# Interface mutations in a minibinder against Sigma-70 region 2

The starting design is a 65-residue minibinder that lays two helices against Sigma-70 region 2 from Eubacteriales. All structures and binding changes described here are computed, not measured.

Target: MDDDKIVELFWQRAESAIRETEKKYTRYIKYIAYRILGNHEDAEECENDVYLKTWNSIPPNRPNVLPAFLAKITRNLALDKYDKLKAKKRGAGQVDIVLEELSDCIPDPDSVSDLADEFALSKAISEFLHTLPEQTCNVFVRRYWYMSTNREIASLYHISETNVGSILHRTRILLKDYLEKEGFTI

Starting design: MKKFKKTKKDQEELAIVTPLLLEKLAEFEEKIEEREENGEDGLSKREWKKKFIVVIILALTSLFS

Here is the predicted structure of the unmutated complex.
Amino acid sequence: MDDDKIVELFWQRAESAIRETEKKYTRYIKYIAYRILGNHEDAEECENDVYLKTWNSIPPNRPNVLPAFLAKITRNLALDKYDKLKAKKRGAGQVDIVLEELSDCIPDPDSVSDLADEFALSKAISEFLHTLPEQTCNVFVRRYWYMSTNREIASLYHISETNVGSILHRTRILLKDYLEKEGFTI
Amino acid sequence: MKKFKKTKKDQEELAIVTPLLLEKLAEFEEKIEEREENGEDGLSKREWKKKFIVVIILALTSLFS
Repeated sequence: MDDDKIVELFWQRAESAIRETEKKYTRYIKYIAYRILGNHEDAEECENDVYLKTWNSIPPNRPNVLPAFLAKITRNLALDKYDKLKAKKRGAGQVDIVLEELSDCIPDPDSVSDLADEFALSKAISEFLHTLPEQTCNVFVRRYWYMSTNREIASLYHISETNVGSILHRTRILLKDYLEKEGFTI
Repeated sequence: MKKFKKTKKDQEELAIVTPLLLEKLAEFEEKIEEREENGEDGLSKREWKKKFIVVIILALTSLFS
């Protein structure tokens, strides 16, 4: 089917527009996605997103060169997916490290019974965070809630990796002291 | 001064992290079930503490919205 007719099917809101696009361009779209994402499963997921994005973009777009339009959408979606997969992989590697780092500044579950005590602990931690200087709080939250590495935090705030480590170390000690003063057993 | 303001990028990063923490909780629950089937204690004190820390992080993550 000619590209002009495919574009017109999109304007007519005919669902066959997606099928005709897939028939003609599936290999082209998968190739572009595969080159960015590096595996077929992610490339297929990206391809499905391309058809949805195209459906929602035509109208109001009326591309003169349909494969160029599809390539732009494919690259944008694949790069976004790549960034998210990379962030997920880094975060997964940090969870166990973060839990270990926090183990000495959070109460044992034996000393915190029932839901009311968990709520009180969460409230106390939130109050503690509000007492910190802005940069200290941002560094701490990025490490322990966002699972960012010390290197990523250092780059984000334009400070040394050593400085991030020092901030986190001192702040864990302060949190422990704060929670002990609030009546928690660490 | 706003300490916990979230950008669009921050919201996207939390959306990635939350499932990782839920998977970690599921891992702890699987360990409990497996060890109890073998007649063993569920989690060690250290493992219970780590599971508890995951719960606290998840509880506070919604406050950073």

The binder's first helix runs along target residues K84 to L99 and also meets R142, Y146 and M147. Its second helix covers a largely hydrophobic surface that includes target L99, I106, L121 and W145. The binder's N-terminal loop rests near target H130.

## 1. Positions 1 and 14

With M to A at position 1 and L to I at position 14, predicted affinity falls sharply. Binder A1 only grazes target H130, and I14 keeps the leucine's contact with target Y146. Binder K3 loses its backbone hydrogen bonds to target H130 and L132, but these small shifts do not clearly explain so large a drop.

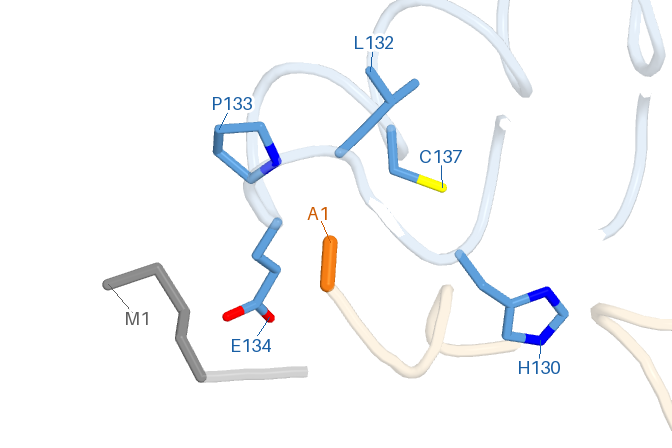
M to A at position 1 near target H130 and L132, with the old binder overlaid on the new pose (old side chain gray, new orange, target blue). Only one of the repeated predictions is pictured each time, with dashes for its possible hydrogen bonds; some don't hold up in repeat predictions, and the text doesn't count them.

## 2. Positions 14 and 56

Built from the starting design, the variant with L to Q at position 14 and I to P at position 56 is predicted to bind far more weakly. It has no reliable pose. The original side chains lie against target Y146 and L121, respectively. Glutamine makes a nonpolar contact polar, and proline probably disrupts the second helix.

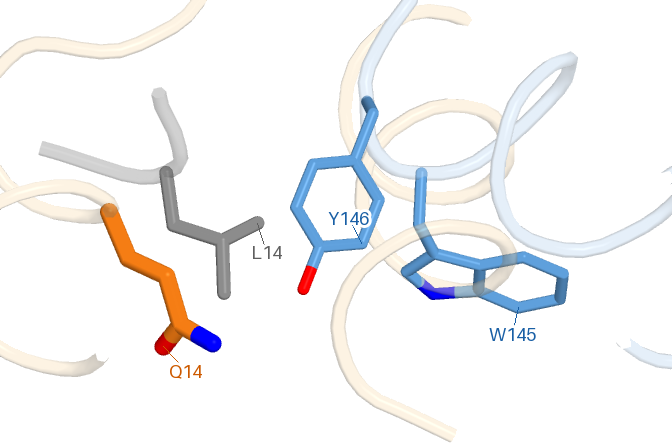
L to Q at position 14 beside target W145 and Y146, with the variant overlaid on the earlier pose.

## 3. Positions 24, 56 and 61

The variant with K to G at position 24, I to L at position 56 and T to Y at position 61 is modelled as a much weaker binder. Its placement is uncertain. Glycine removes the salt bridge to target D96 and may loosen the first helix. Leucine reshapes the side chain facing target L121, while tyrosine adds bulk where threonine only brushed target W145.

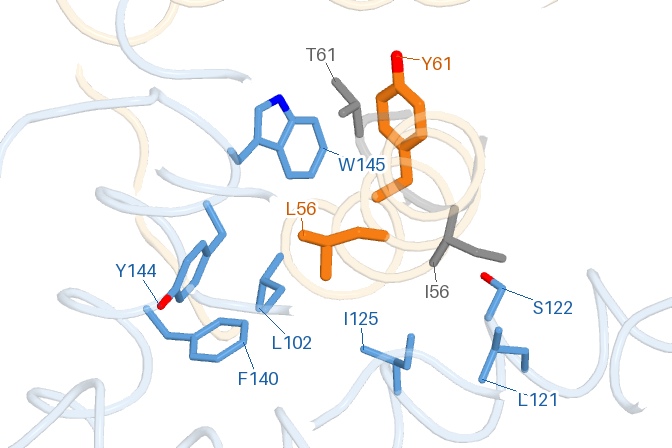
I to L at position 56 and T to Y at position 61, with target L121, I125 and W145.

## 4. Positions 54 and 60

Changing V to A at position 54 and L to D at position 60 decreases computed affinity. Alanine scarcely reaches target L99. Aspartate loses the leucine's contact with target I125 and only skims S122 and W145. Reduced hydrophobic contact and a charge on a nonpolar surface are both plausible costs.

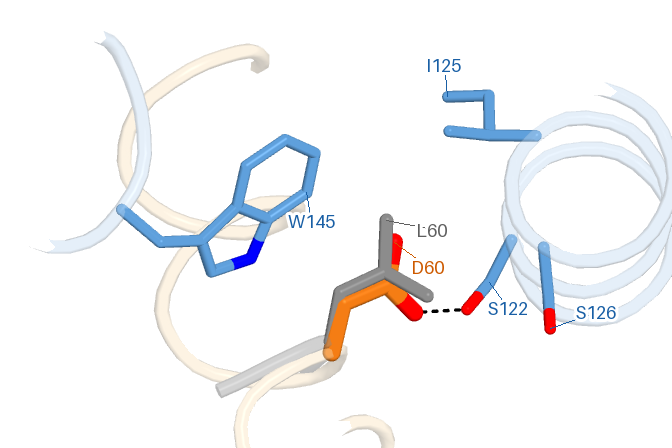
L to D at position 60, with target S122, I125 and W145.

## 5. Positions 16 and 49

Carrying I to T at position 16 and K to W at position 49, the binder is severely impaired in predicted binding. No dependable pose emerges. Threonine offers less nonpolar surface to target K84, A87 and K88. Tryptophan cannot reproduce the lysine's salt bridge to target D108 and is poorly suited to its hydrogen bonds with the backbone of S103 and I106.

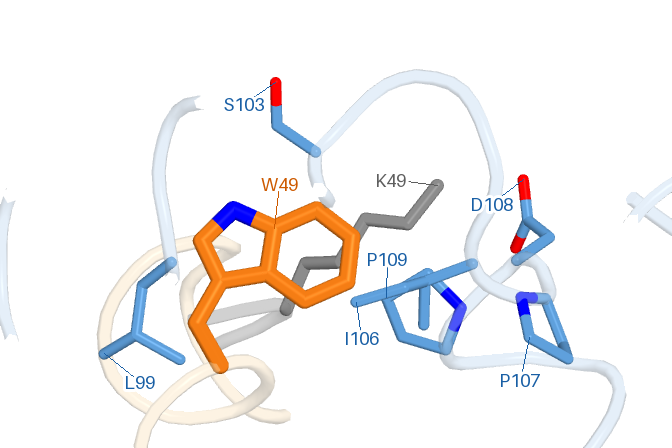
K to W at position 49, with target S103, I106 and D108.

## 6. Positions 4, 6 and 24

Together, F to M at position 4, K to V at position 6 and K to Y at position 24 greatly diminish modelled affinity. The binder cannot be placed with confidence. It gives up the ring that sat against target L129, H130, C137 and V141, and again the charge paired with target D96. Binder K6 had only a marginal contact with target Y146.

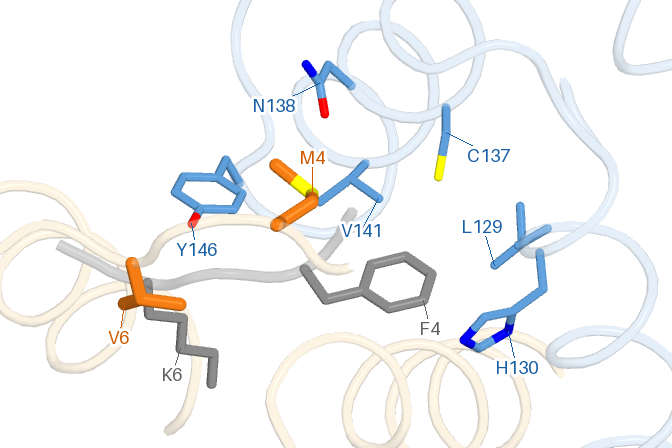
F to M at position 4 and K to V at position 6, with target H130, V141 and Y146.

## 7. Positions 14, 49 and 64

With L to Y at position 14, K to E at position 49 and F to Y at position 64, affinity is expected to drop steeply. The pose is again unresolved. Glutamate would likely repel target D108, while the tyrosines bring hydroxyl groups to nonpolar contacts with target Y146, V141 and W145.

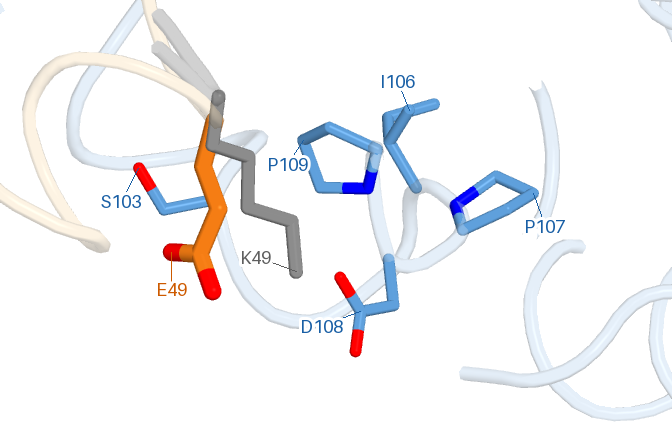
K to E at position 49, with target S103, D108 and P109.

## 8. Positions 20 and 64

Still built from the starting design, the variant with L to F at position 20 and F to M at position 64 is predicted to be much the weaker binder. Binder F20 touches target A87 and G91 but loses K88 and A92, suggesting that a ring fits poorly against this stretch of helix. Binder M64 retains the contacts with target V141 and W145.

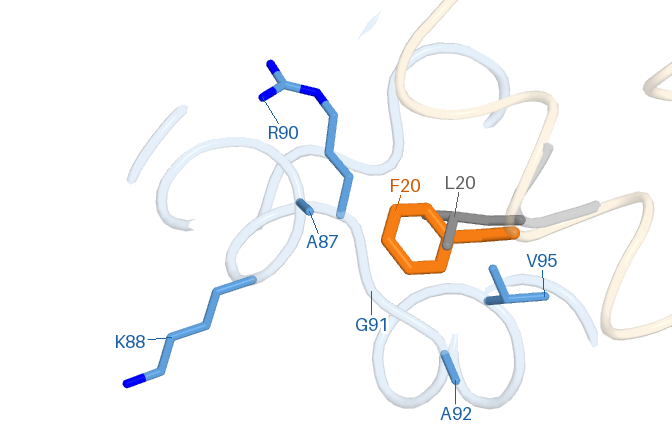
L to F at position 20, with target A87, K88, G91 and A92.

## 9. Positions 53 and 57

The variant with I to L at both positions 53 and 57 binds far less well in the model. Binder L53 keeps target L99 but loses L102 and I106. Binder L57 still meets target W145, though without the backbone hydrogen bond. Because the residues are isomers, side-chain shape probably matters here.

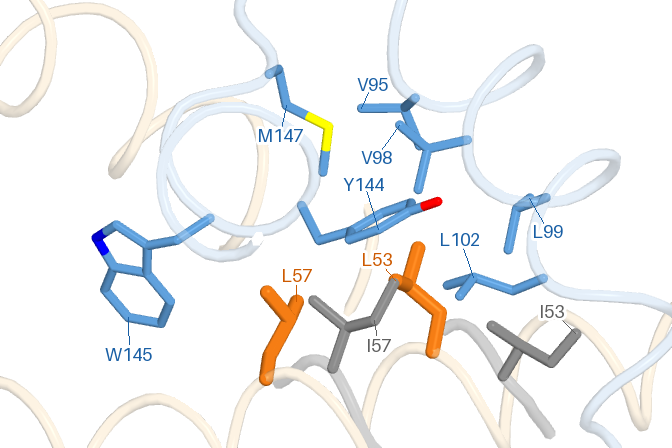
I to L at positions 53 and 57, with target L99, L102 and W145.

## 10. Positions 50 and 60

Changing K to R at position 50 and L to M at position 60 leaves predicted affinity about the same. Arginine keeps the salt bridge to target E100 and adds another to D96. Methionine preserves the leucine's contacts and reaches target S126. These additions bring no evident net benefit, and the starting design is retained.

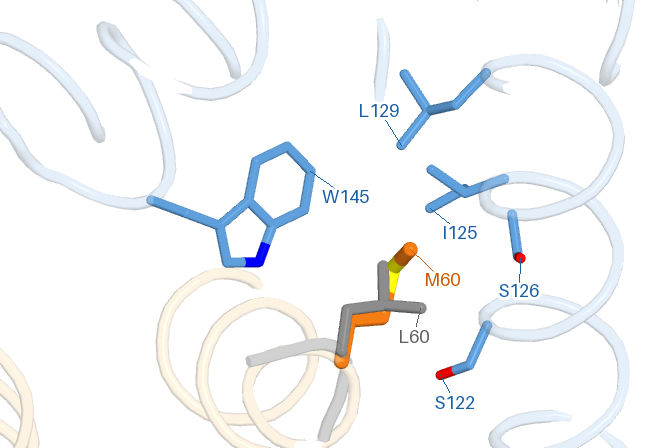
L to M at position 60, with target S122, I125, S126 and W145.

## 11. Positions 50 and 60

Carrying K to M at position 50 and L to V at position 60, the binder improves in predicted binding. Methionine gives up the salt bridge to target E100 but stays against L99, and valine still meets target S122, I125 and W145. Binder I53, I57 and L63 gain contacts with target S103, L102 and S122, respectively, so the second helix may seat more closely. The gain comes despite binder K3 losing its hydrogen bonds. Both mutations are carried forward.

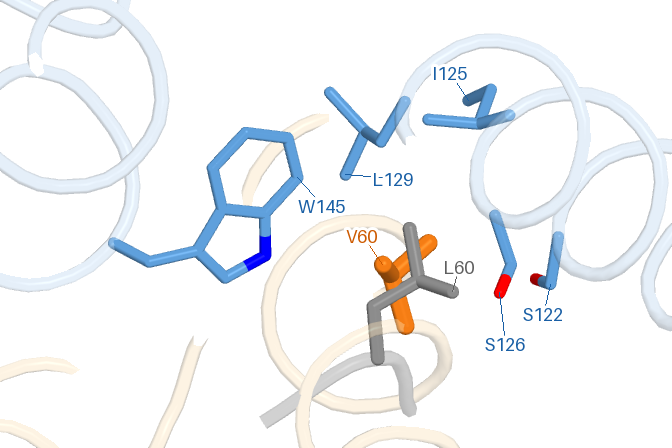
L to V at position 60, with target S122, I125 and W145.

## 12. Positions 23, 54 and 64

Relative to the best design so far, E to D at position 23, V to F at position 54 and F to I at position 64 greatly diminish computed affinity. Aspartate loses a faint contact with target K88, phenylalanine reaches target V95 as well as L99, and isoleucine retains target V141 and W145. The contacts offer no clear explanation.

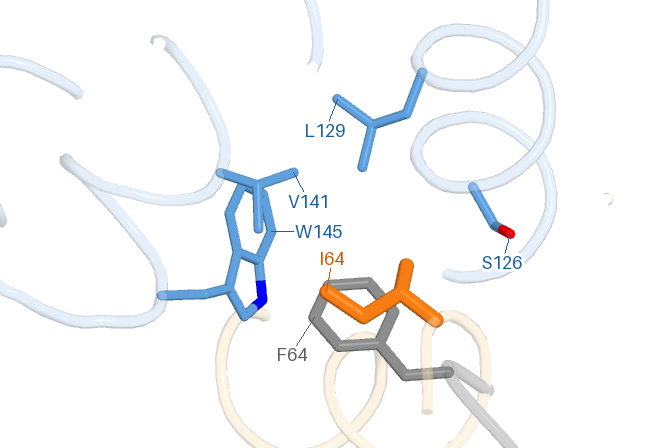
F to I at position 64, with target V141 and W145.

## 13. Positions 17, 20 and 65

With V to M at position 17, L to I at position 20 and S to F at position 65, affinity is expected to increase. The longer methionine spans from target Y146 and M147 to A87 and G91. Isoleucine trades target A92 for V95. Phenylalanine covers target V141, W145 and Y146, where serine made no stable contact. Added hydrophobic burial plausibly outweighs the lost salt bridge between binder E13 and target R142, although no single mutation can be credited. All three are carried forward.

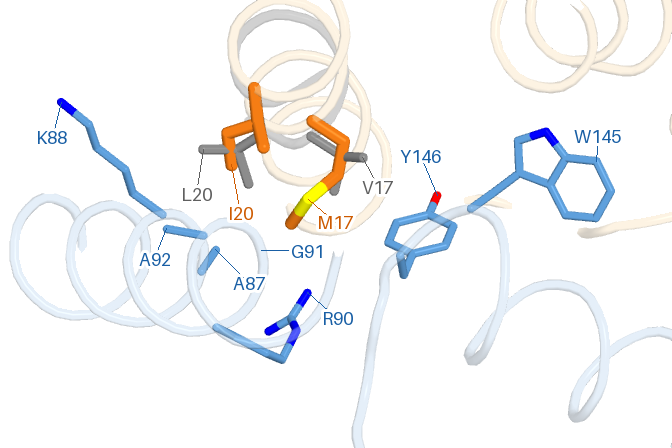
V to M at position 17 and L to I at position 20, with target A87, G91 and Y146.

## 14. Positions 53 and 61

Built from the best design so far, the variant with I to L at position 53 and T to V at position 61 is predicted to bind more weakly. Leucine keeps the same partners, target L99, L102, S103 and I106. Valine lacks the hydroxyl with which threonine now hydrogen-bonds to target W145.

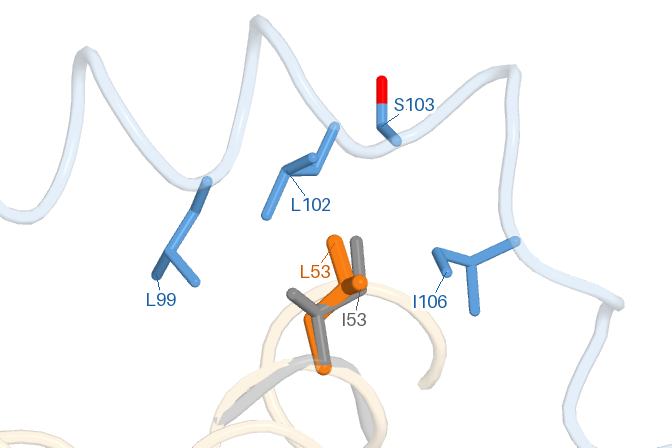
I to L at position 53, with target L99, L102, S103 and I106.

## 15. Positions 2 and 61

The variant with K to P at position 2 and T to V at position 61 is modelled as binding about as well as the best design so far, and is not kept. Neither residue at position 2 engages the target steadily. The hydrogen bond to target W145 is again lost, suggesting that it is dispensable and that leucine at position 53 caused the previous decline, unless the proline compensates.

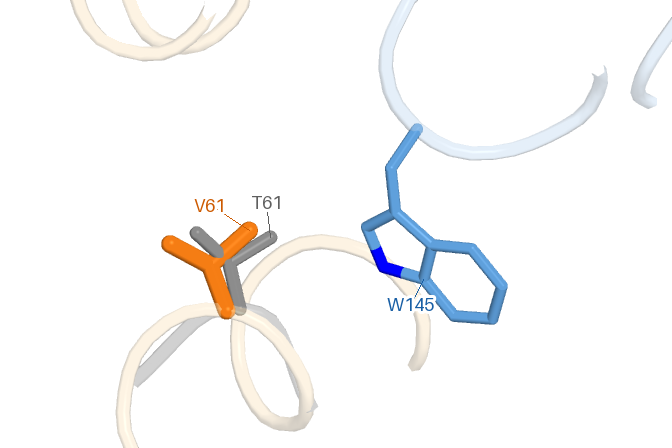
T to V at position 61, with target W145.

## Final design and target preferences

The best design overall is variant 13, which carries M17, I20, M50, V60 and F65. It has a confidently modelled interface and is predicted to bind more strongly than the starting design.

Final design: MKKFKKTKKDQEELAIMTPILLEKLAEFEEKIEEREENGEDGLSKREWKMKFIVVIILAVTSLFF

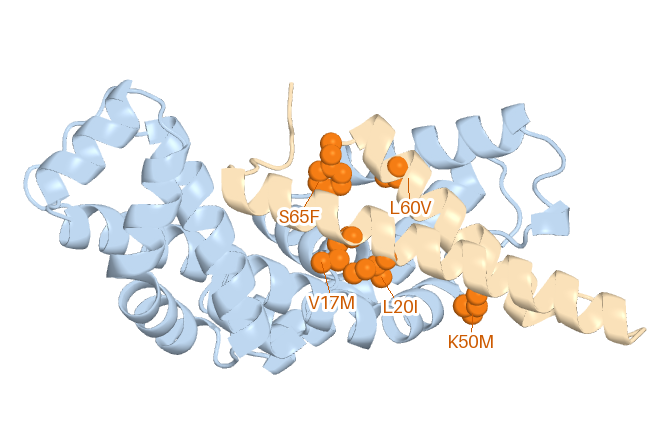
The final complex, with the target pale blue, the binder pale orange and side chains that differ from the start as orange spheres.

Because the mutations came in groups, preferences at single positions are inferences. The predictions favor broad hydrophobic coverage around target V141, W145 and Y146, supplied by binder F4, L14, M17, I57 and F65. Along target L99 to I125, they favor aliphatic side chains: methionine at binder position 50, isoleucine at 53 and 56, and valine at 54 and 60. Binder position 20 appears to suit leucine or isoleucine against target G91.

The predictions also favor keeping binder K24 and K49 opposite target D96 and D108, and phenylalanine at position 64, since every variant replacing them fares much worse. By contrast, the salt bridge from position 50 appears expendable. They weigh against proline within the second helix, an acidic residue at 49 or 60, a ring at 20, and even the conservative swap to leucine at 53.